Mutational analysis of a nanobody designed against a DUF1652 protein

The target is a DUF1652 domain-containing protein from Pseudomonadaceae.

Target sequence: MKRFRQPEAFALVQQYYEPLVFNARMDSPTTVRVMLLDEATGESLLLTGLPCRISLSRAEIAGLIAAIDADAAALRPGLLNKLKRSQRLG

Starting nanobody, numbered sequentially like the target: DVQLVESGGGLVNPGGSLRLSCAASGRTSDILVMGWFRQAPGKEREFVVAIIVGGGKEDAVSLEGRFTISRDNAKNTVYLQINSLRPEDTAVYYCASVTGRRIIVPSRRSNYNYWGQGTLVTVSS

A model of the two together, with the target as the first chain:
Amino acid sequence: MKRFRQPEAFALVQQYYEPLVFNARMDSPTTVRVMLLDEATGESLLLTGLPCRISLSRAEIAGLIAAIDADAAALRPGLLNKLKRSQRLG
Amino acid sequence: DVQLVESGGGLVNPGGSLRLSCAASGRTSDILVMGWFRQAPGKEREFVVAIIVGGGKEDAVSLEGRFTISRDNAKNTVYLQINSLRPEDTAVYYCASVTGRRIIVPSRRSNYNYWGQGTLVTVSS
Repeated sequence: MKRFRQPEAFALVQQYYEPLVFNARMDSPTTVRVMLLDEATGESLLLTGLPCRISLSRAEIAGLIAAIDADAAALRPGLLNKLKRSQRLG
Repeated sequence: DVQLVESGGGLVNPGGSLRLSCAASGRTSDILVMGWFRQAPGKEREFVVAIIVGGGKEDAVSLEGRFTISRDNAKNTVYLQINSLRPEDTAVYYCASVTGRRIIVPSRRSNYNYWGQGTLVTVSS
């Protein structure tokens, strides 16, 4: 099972959230904080305490995306409407 | 609980700059976000800038580039630098903080649970 170092893993997550700005940084040894920002409107969302290891499998990357999507859908569903992944190459 | 005290407001000329301070006390280790809002006469309180606290490297979200936020961790103090001041920047500026939330919209006033008393900035016209 391939594991990605955080820069590579977060780059994949960033691609998933284009054109939103995605930033992620560890806020404890086992959790990450994530910011999504729509630069066109200034709309943003900060999520804290998301489980995250210093390296991630593809399943862990998908899990992180699922957690972010759930919180965004609940609180800032307009952010998810901006994503290229509904329009992107398969 | 958290207490916030702003300072640095005053009268300034258009085109000038001003630095506001917000000193936090109490349970400051619980602070997740510190932000600045402002309220001009006859207007609703609006978001200016915020800084996400912790993690060693601090991220900022701002209304526009003339507003810069920084933090002195040793003093539990954040600073708002306002450049290129305009008469429409005249307002009471409020420091605010977020604790006890996992999901935060930094620009959303209702997410902030502690507020300072405000400091008045007047830009002469």

All structures and binding outcomes described here are computed, not measured.

The first mutant, I104V in CDR3, leaves predicted binding essentially unchanged. Both residues rest against target L46 and exchange backbone hydrogen bonds with it, so the extra carbon of isoleucine seems dispensable. Small shifts elsewhere, including a new contact between binder L32 and target T48, bring no net advantage. The starting design remains the current lead.

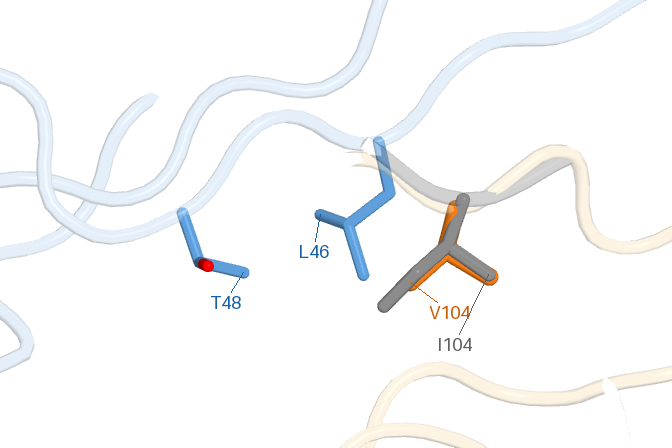
I104V beside target L46 and T48, with the old side chain gray, the new one orange and target residues blue. Only one of the repeated predictions is pictured each time, with dashes for its possible hydrogen bonds; the text goes by what most predictions agree on, which may be fewer bonds.

I52K, in CDR2, is predicted to be strongly deleterious. The isoleucine lies against target R33 and L46, whereas the mutant cannot be placed reliably on the target. Lysine would bring a positive charge close to an arginine and a hydrophobic side chain, probably a poor match for both.

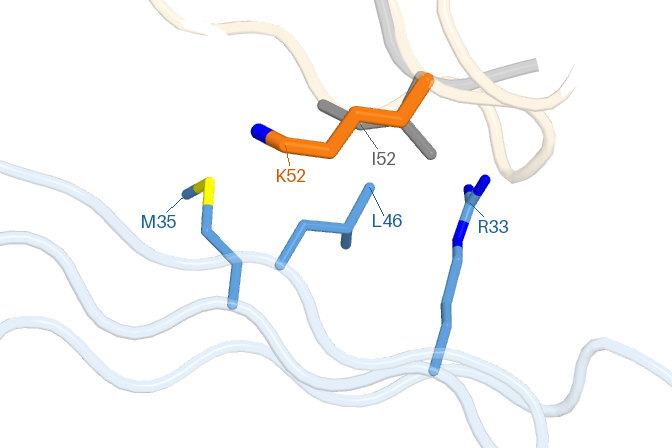
I52K laid onto the earlier pose, with target R33, M35 and L46.

With R101H in CDR3, predicted binding is reduced. The arginine only grazes target T48, yet the histidine mutant has no well-defined binding mode. So light a contact does not explain the loss, and the mutation is dropped.

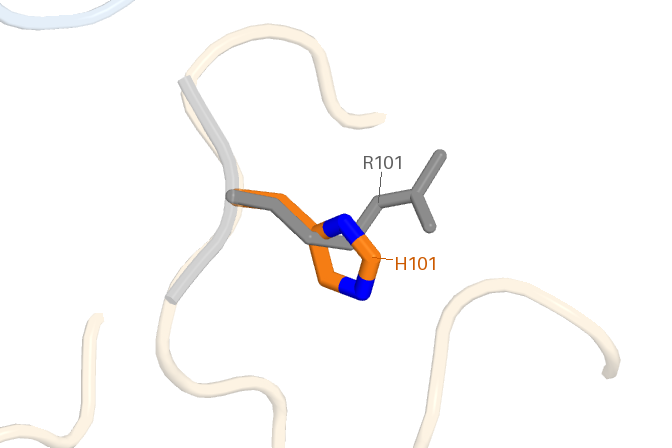
R101H, with no target residue close enough to be drawn.

The double mutant G55Y/I104W ranks far lower. Binder G55 in CDR2 skims target R25 and M26, while I104 sits directly on target L46. With aromatic rings at both positions, the model finds no dependable complex. Either ring could crowd the interface, and their effects cannot be separated.

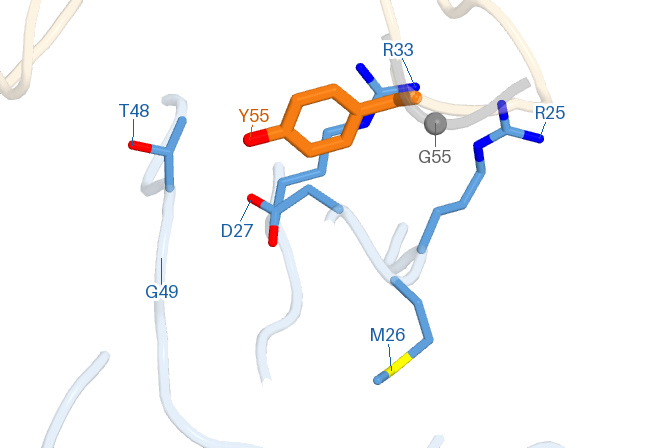
G55Y laid onto the earlier pose, with target R25, M26, D27, R33, T48 and G49.

I52W makes the nanobody much less likely to bind, by the model. The isoleucine's fit against target R33 and L46 gives way to an uncertain pose. Tryptophan is hydrophobic but far bulkier, so this result and that of lysine together suggest a site that prefers a nonpolar side chain of moderate size.

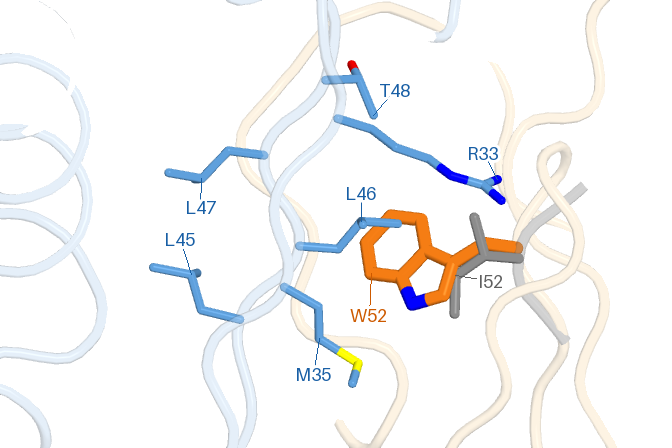
I52W laid onto the earlier pose, with target R33, M35, L45, L46, L47 and T48.

Predicted binding falls sharply for R102G/I104V, both in CDR3. In the current lead, R102 hydrogen-bonds through its backbone to target T48 and forms a salt bridge with target D71. The mutant has no reliable placement. Because I104V alone is neutral, suspicion falls on R102G, which removes a side chain that may help hold this stretch of loop in position.

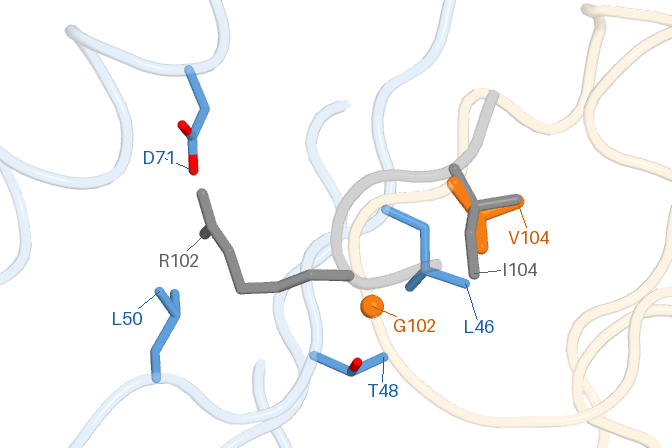
R102G/I104V with target L46, T48, L50 and D71.

G56V, in CDR2, is predicted to be beneficial. The glycine brushes target R25 and the valine makes no persistent target contact, so the gain appears indirect. Elsewhere, binder R101 gains a backbone hydrogen bond to target T48, and binder S107 hydrogen-bonds to target R76. Binder R108 no longer sits near the like charge of R76, while binder I52 loses contact with target R33. Valine may restrict the loop in a way that favors this arrangement. The mutant becomes the current lead.

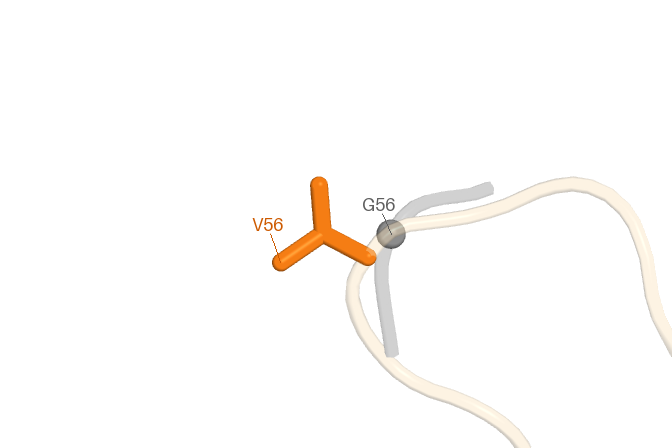
G56V, with the old binder laid onto the new pose and no target residue close enough to be drawn.

Adding I52L greatly improves predicted binding. In the current lead, the isoleucine presses against target M35 and L46; leucine meets these and target S44 only lightly. Meanwhile, binder V56 comes to rest on target L37, and binder E58 on target E43. Leucine keeps the size and nonpolar character of isoleucine but branches farther from the backbone, which may let the rest of CDR2 settle onto the target's strands. The current lead is now G56V/I52L.

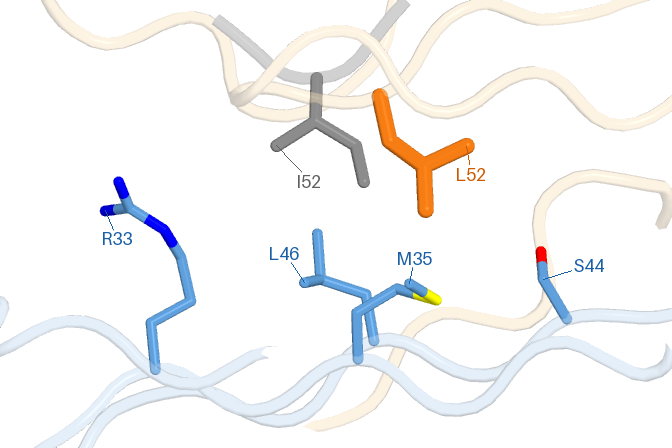
I52L with target R33, M35, S44 and L46.

The CDR3 pair V105I/S107Y ranks much lower than this lead. Both original residues engage target R76, the valine by side-chain contact and the serine by a hydrogen bond. No trustworthy pose emerges once both are enlarged. Space around R76 may be limited, although neither mutation can be singled out.

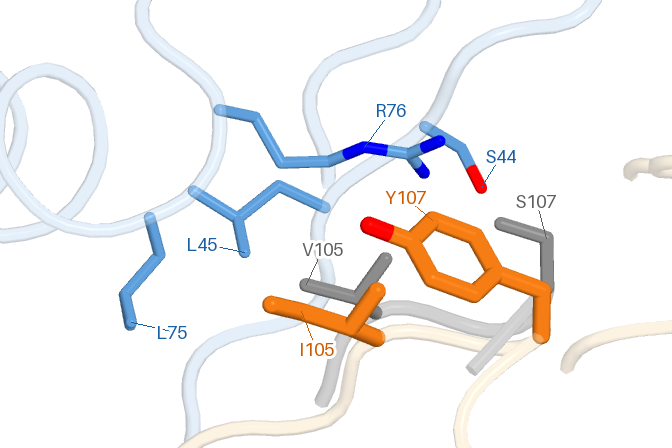
V105I/S107Y with target S44, L45, L75 and R76.

For P106Q, also in CDR3, predicted binding is greatly reduced. The proline lies against target S44, and the glutamine mutant lacks a settled position on the target. Proline constrains the backbone as well as making contact, so glutamine may leave the loop less well shaped for this surface.

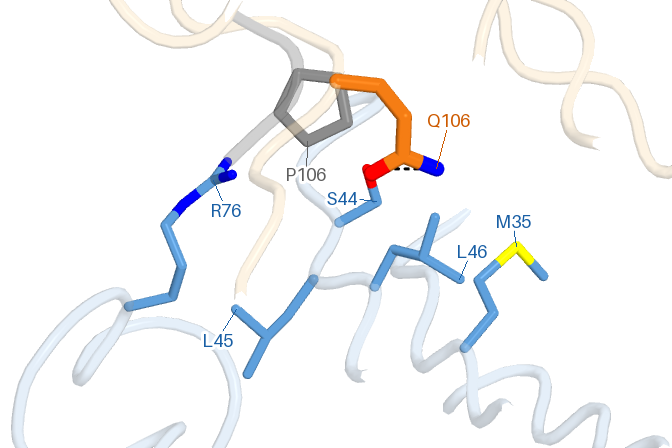
P106Q with target M35, S44, L45, L46 and R76.

R102Y is much less likely to bind, by the model. In the current lead, R102 retains its backbone hydrogen bonds to target T48 but no longer forms the salt bridge with target D71. Tyrosine could in principle make the same backbone bonds, yet the complex becomes poorly defined. As with glycine, the arginine side chain seems to provide support that the direct contacts do not fully explain.

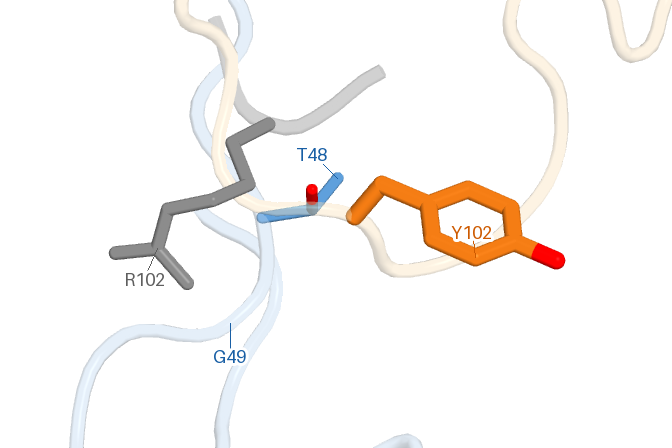
R102Y with target T48 and G49.

The charge reversal E58R in CDR2 is predicted to be highly deleterious. The glutamate lies along target G42, E43 and S44, hydrogen-bonds to both the backbone and side chain of S44, and forms a salt bridge with target R76. The mutant is not docked with any certainty. Arginine would probably disrupt these hydrogen bonds and repel R76.

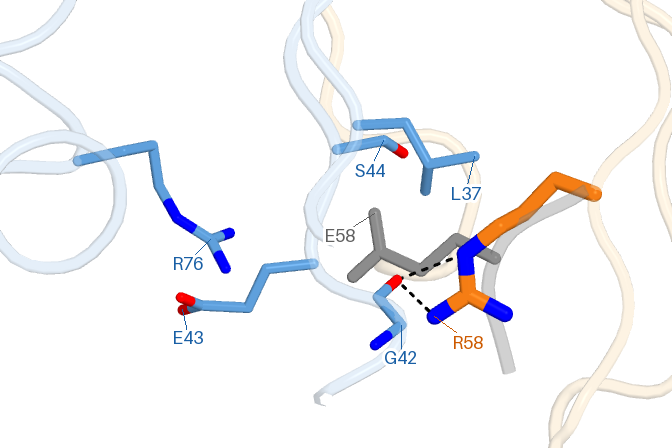
E58R with target L37, G42, E43, S44 and R76.

R102G/I103G ranks far below the current lead. Next to the backbone bonds between binder R102 and target T48, binder I103 nestles against target L47, D71 and L75. The mutant yields no credible binding mode. Consecutive glycines would remove hydrophobic contact and loosen CDR3, but R102G is already suspect, so the cost of I103G itself is unknown.

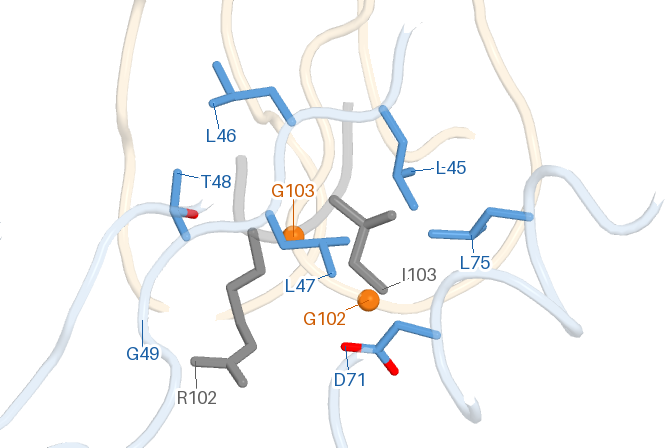
R102G/I103G with target L45, L46, L47, T48, G49, D71 and L75.

P106V causes a large drop in predicted binding. Valine is close to proline in size and could plausibly cover target S44, but the pose again becomes unreliable. That neither a polar nor a small nonpolar replacement serves suggests that the backbone constraint of proline is what matters.

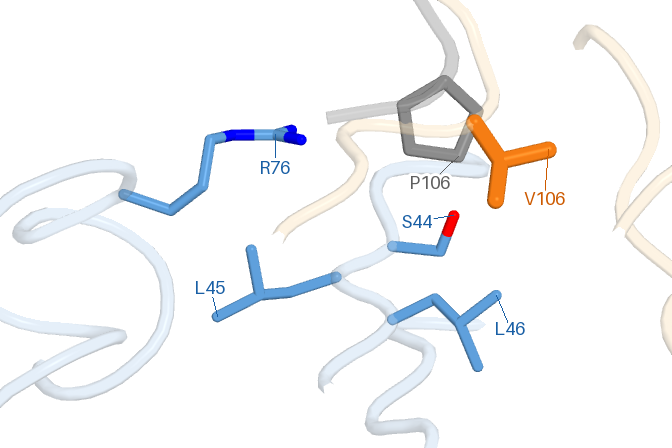
P106V with target S44, L45, L46 and R76.

At the preceding position, V105Q is predicted to be strongly deleterious. The valine leans on target R76, whereas the model cannot locate the glutamine mutant with confidence. A compact nonpolar group may suit the hydrocarbon portion of that arginine better than a longer, polar one.

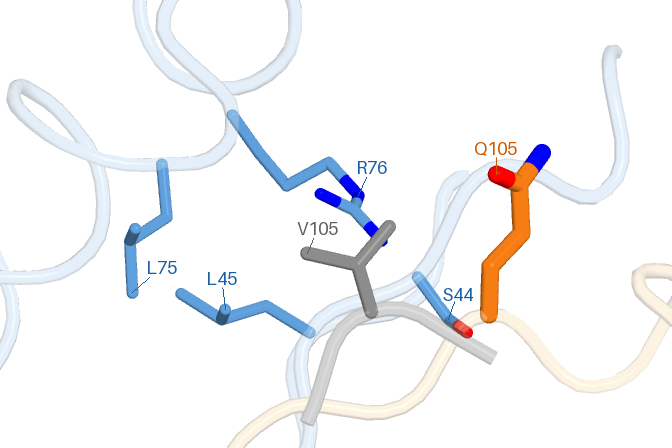
V105Q with target S44, L45, L75 and R76.

L32I/R108Q, spanning CDR1 and CDR3, also ranks much lower. Binder L32 sits firmly on target T48, while isoleucine makes only glancing contact with T48 and L46. Binder R108 just reaches target L75, and glutamine has no lasting contact. Binder L52 moves closer to target L46, evidently without compensating. A poorer fit at position 32 is plausible, but this pair does not isolate it.

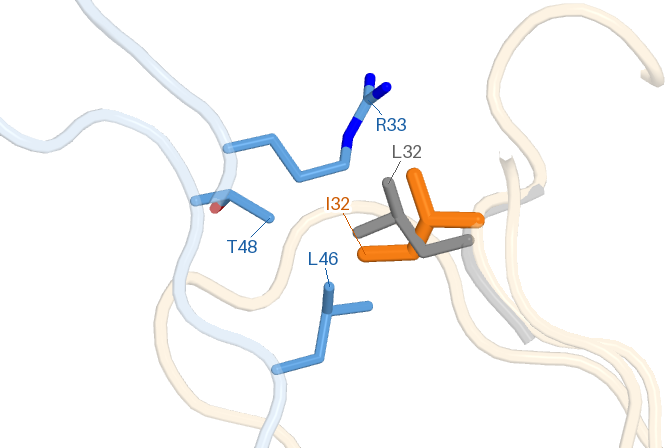
L32I with target R33, L46 and T48.

With L32F alone, predicted binding is greatly reduced. The contact between leucine and target T48 is replaced by an ill-defined complex. Phenylalanine is larger and more rigid, so this site may depend on the shape of leucine more than on hydrophobicity in general.

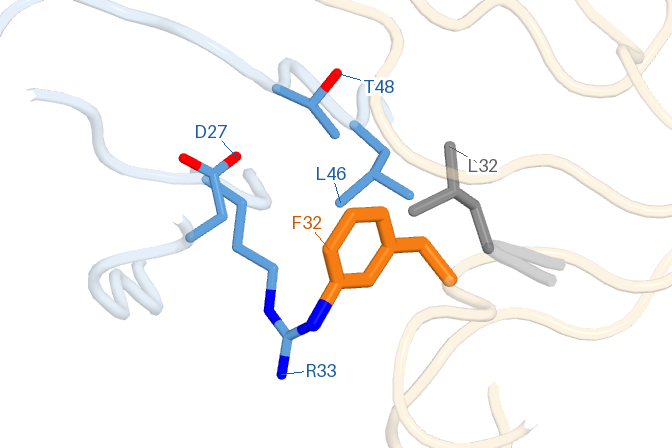
L32F with target D27, R33, L46 and T48.

The CDR3 mutant G100N/I103V shows improved predicted binding. Neither glycine nor asparagine at position 100 makes sustained contact with the target. At position 103, valine keeps the contacts with target D71 and L75 but meets target L45 in place of L47. The smaller side chain may sit better between strand and helix, or asparagine may influence the loop's shape. The mutations cannot be credited separately, and both are kept.

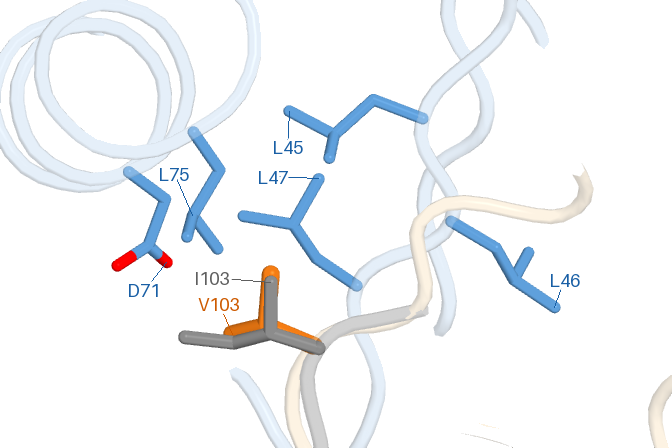
I103V with target L45, L46, L47, D71 and L75.

The best design overall is I52L/G56V/G100N/I103V, which ranks far above the starting nanobody and has a confidently predicted interface.

Final sequence: DVQLVESGGGLVNPGGSLRLSCAASGRTSDILVMGWFRQAPGKEREFVVAILVGGVKEDAVSLEGRFTISRDNAKNTVYLQINSLRPEDTAVYYCASVTNRRVIVPSRRSNYNYWGQGTLVTVSS

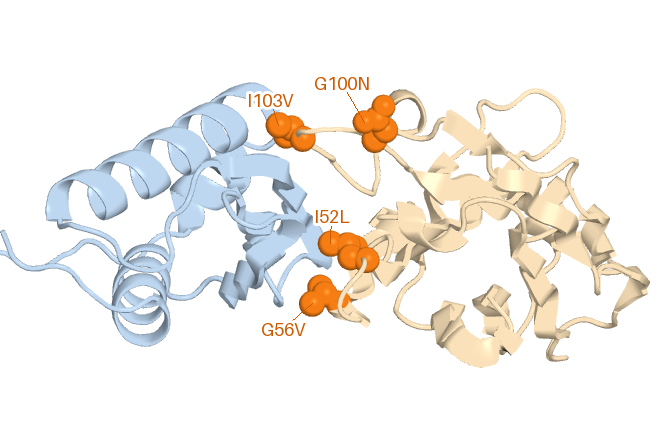
The final complex, with the target pale blue, the binder pale orange and side chains that differ from the start as orange spheres.

Against this target, the predictions favor a CDR3 that pairs its backbone with the strand carrying target L46 and T48. Binder R101 and R102 hydrogen-bond to T48, and binder I104 to L46. Both arginines are best retained, even though these bonds use their backbones. Compact aliphatic residues suit the next positions: valine at 103 against target L45, D71 and L75, isoleucine or valine at 104 on target L46, and valine at 105 against target R76. Proline is preferred at 106, probably to hold the loop's shape.

The main polar anchor is target R76, which takes a hydrogen bond from binder S107 and a salt bridge from binder E58, itself hydrogen-bonded to target S44. Nonpolar contacts complete the modelled interface, with binder L32 on target R33 and T48, binder V53 on R33, and binder V56 on target M35. Leucine is the favored residue at binder position 52 despite making little direct contact.

The predictions argue against aromatic residues at binder positions 32, 52 and 102, positive charge at 52 or 58, glutamine at 105, and glycine at 102. Even conservative changes need checking, since exchanging isoleucine for leucine can shift predicted binding substantially.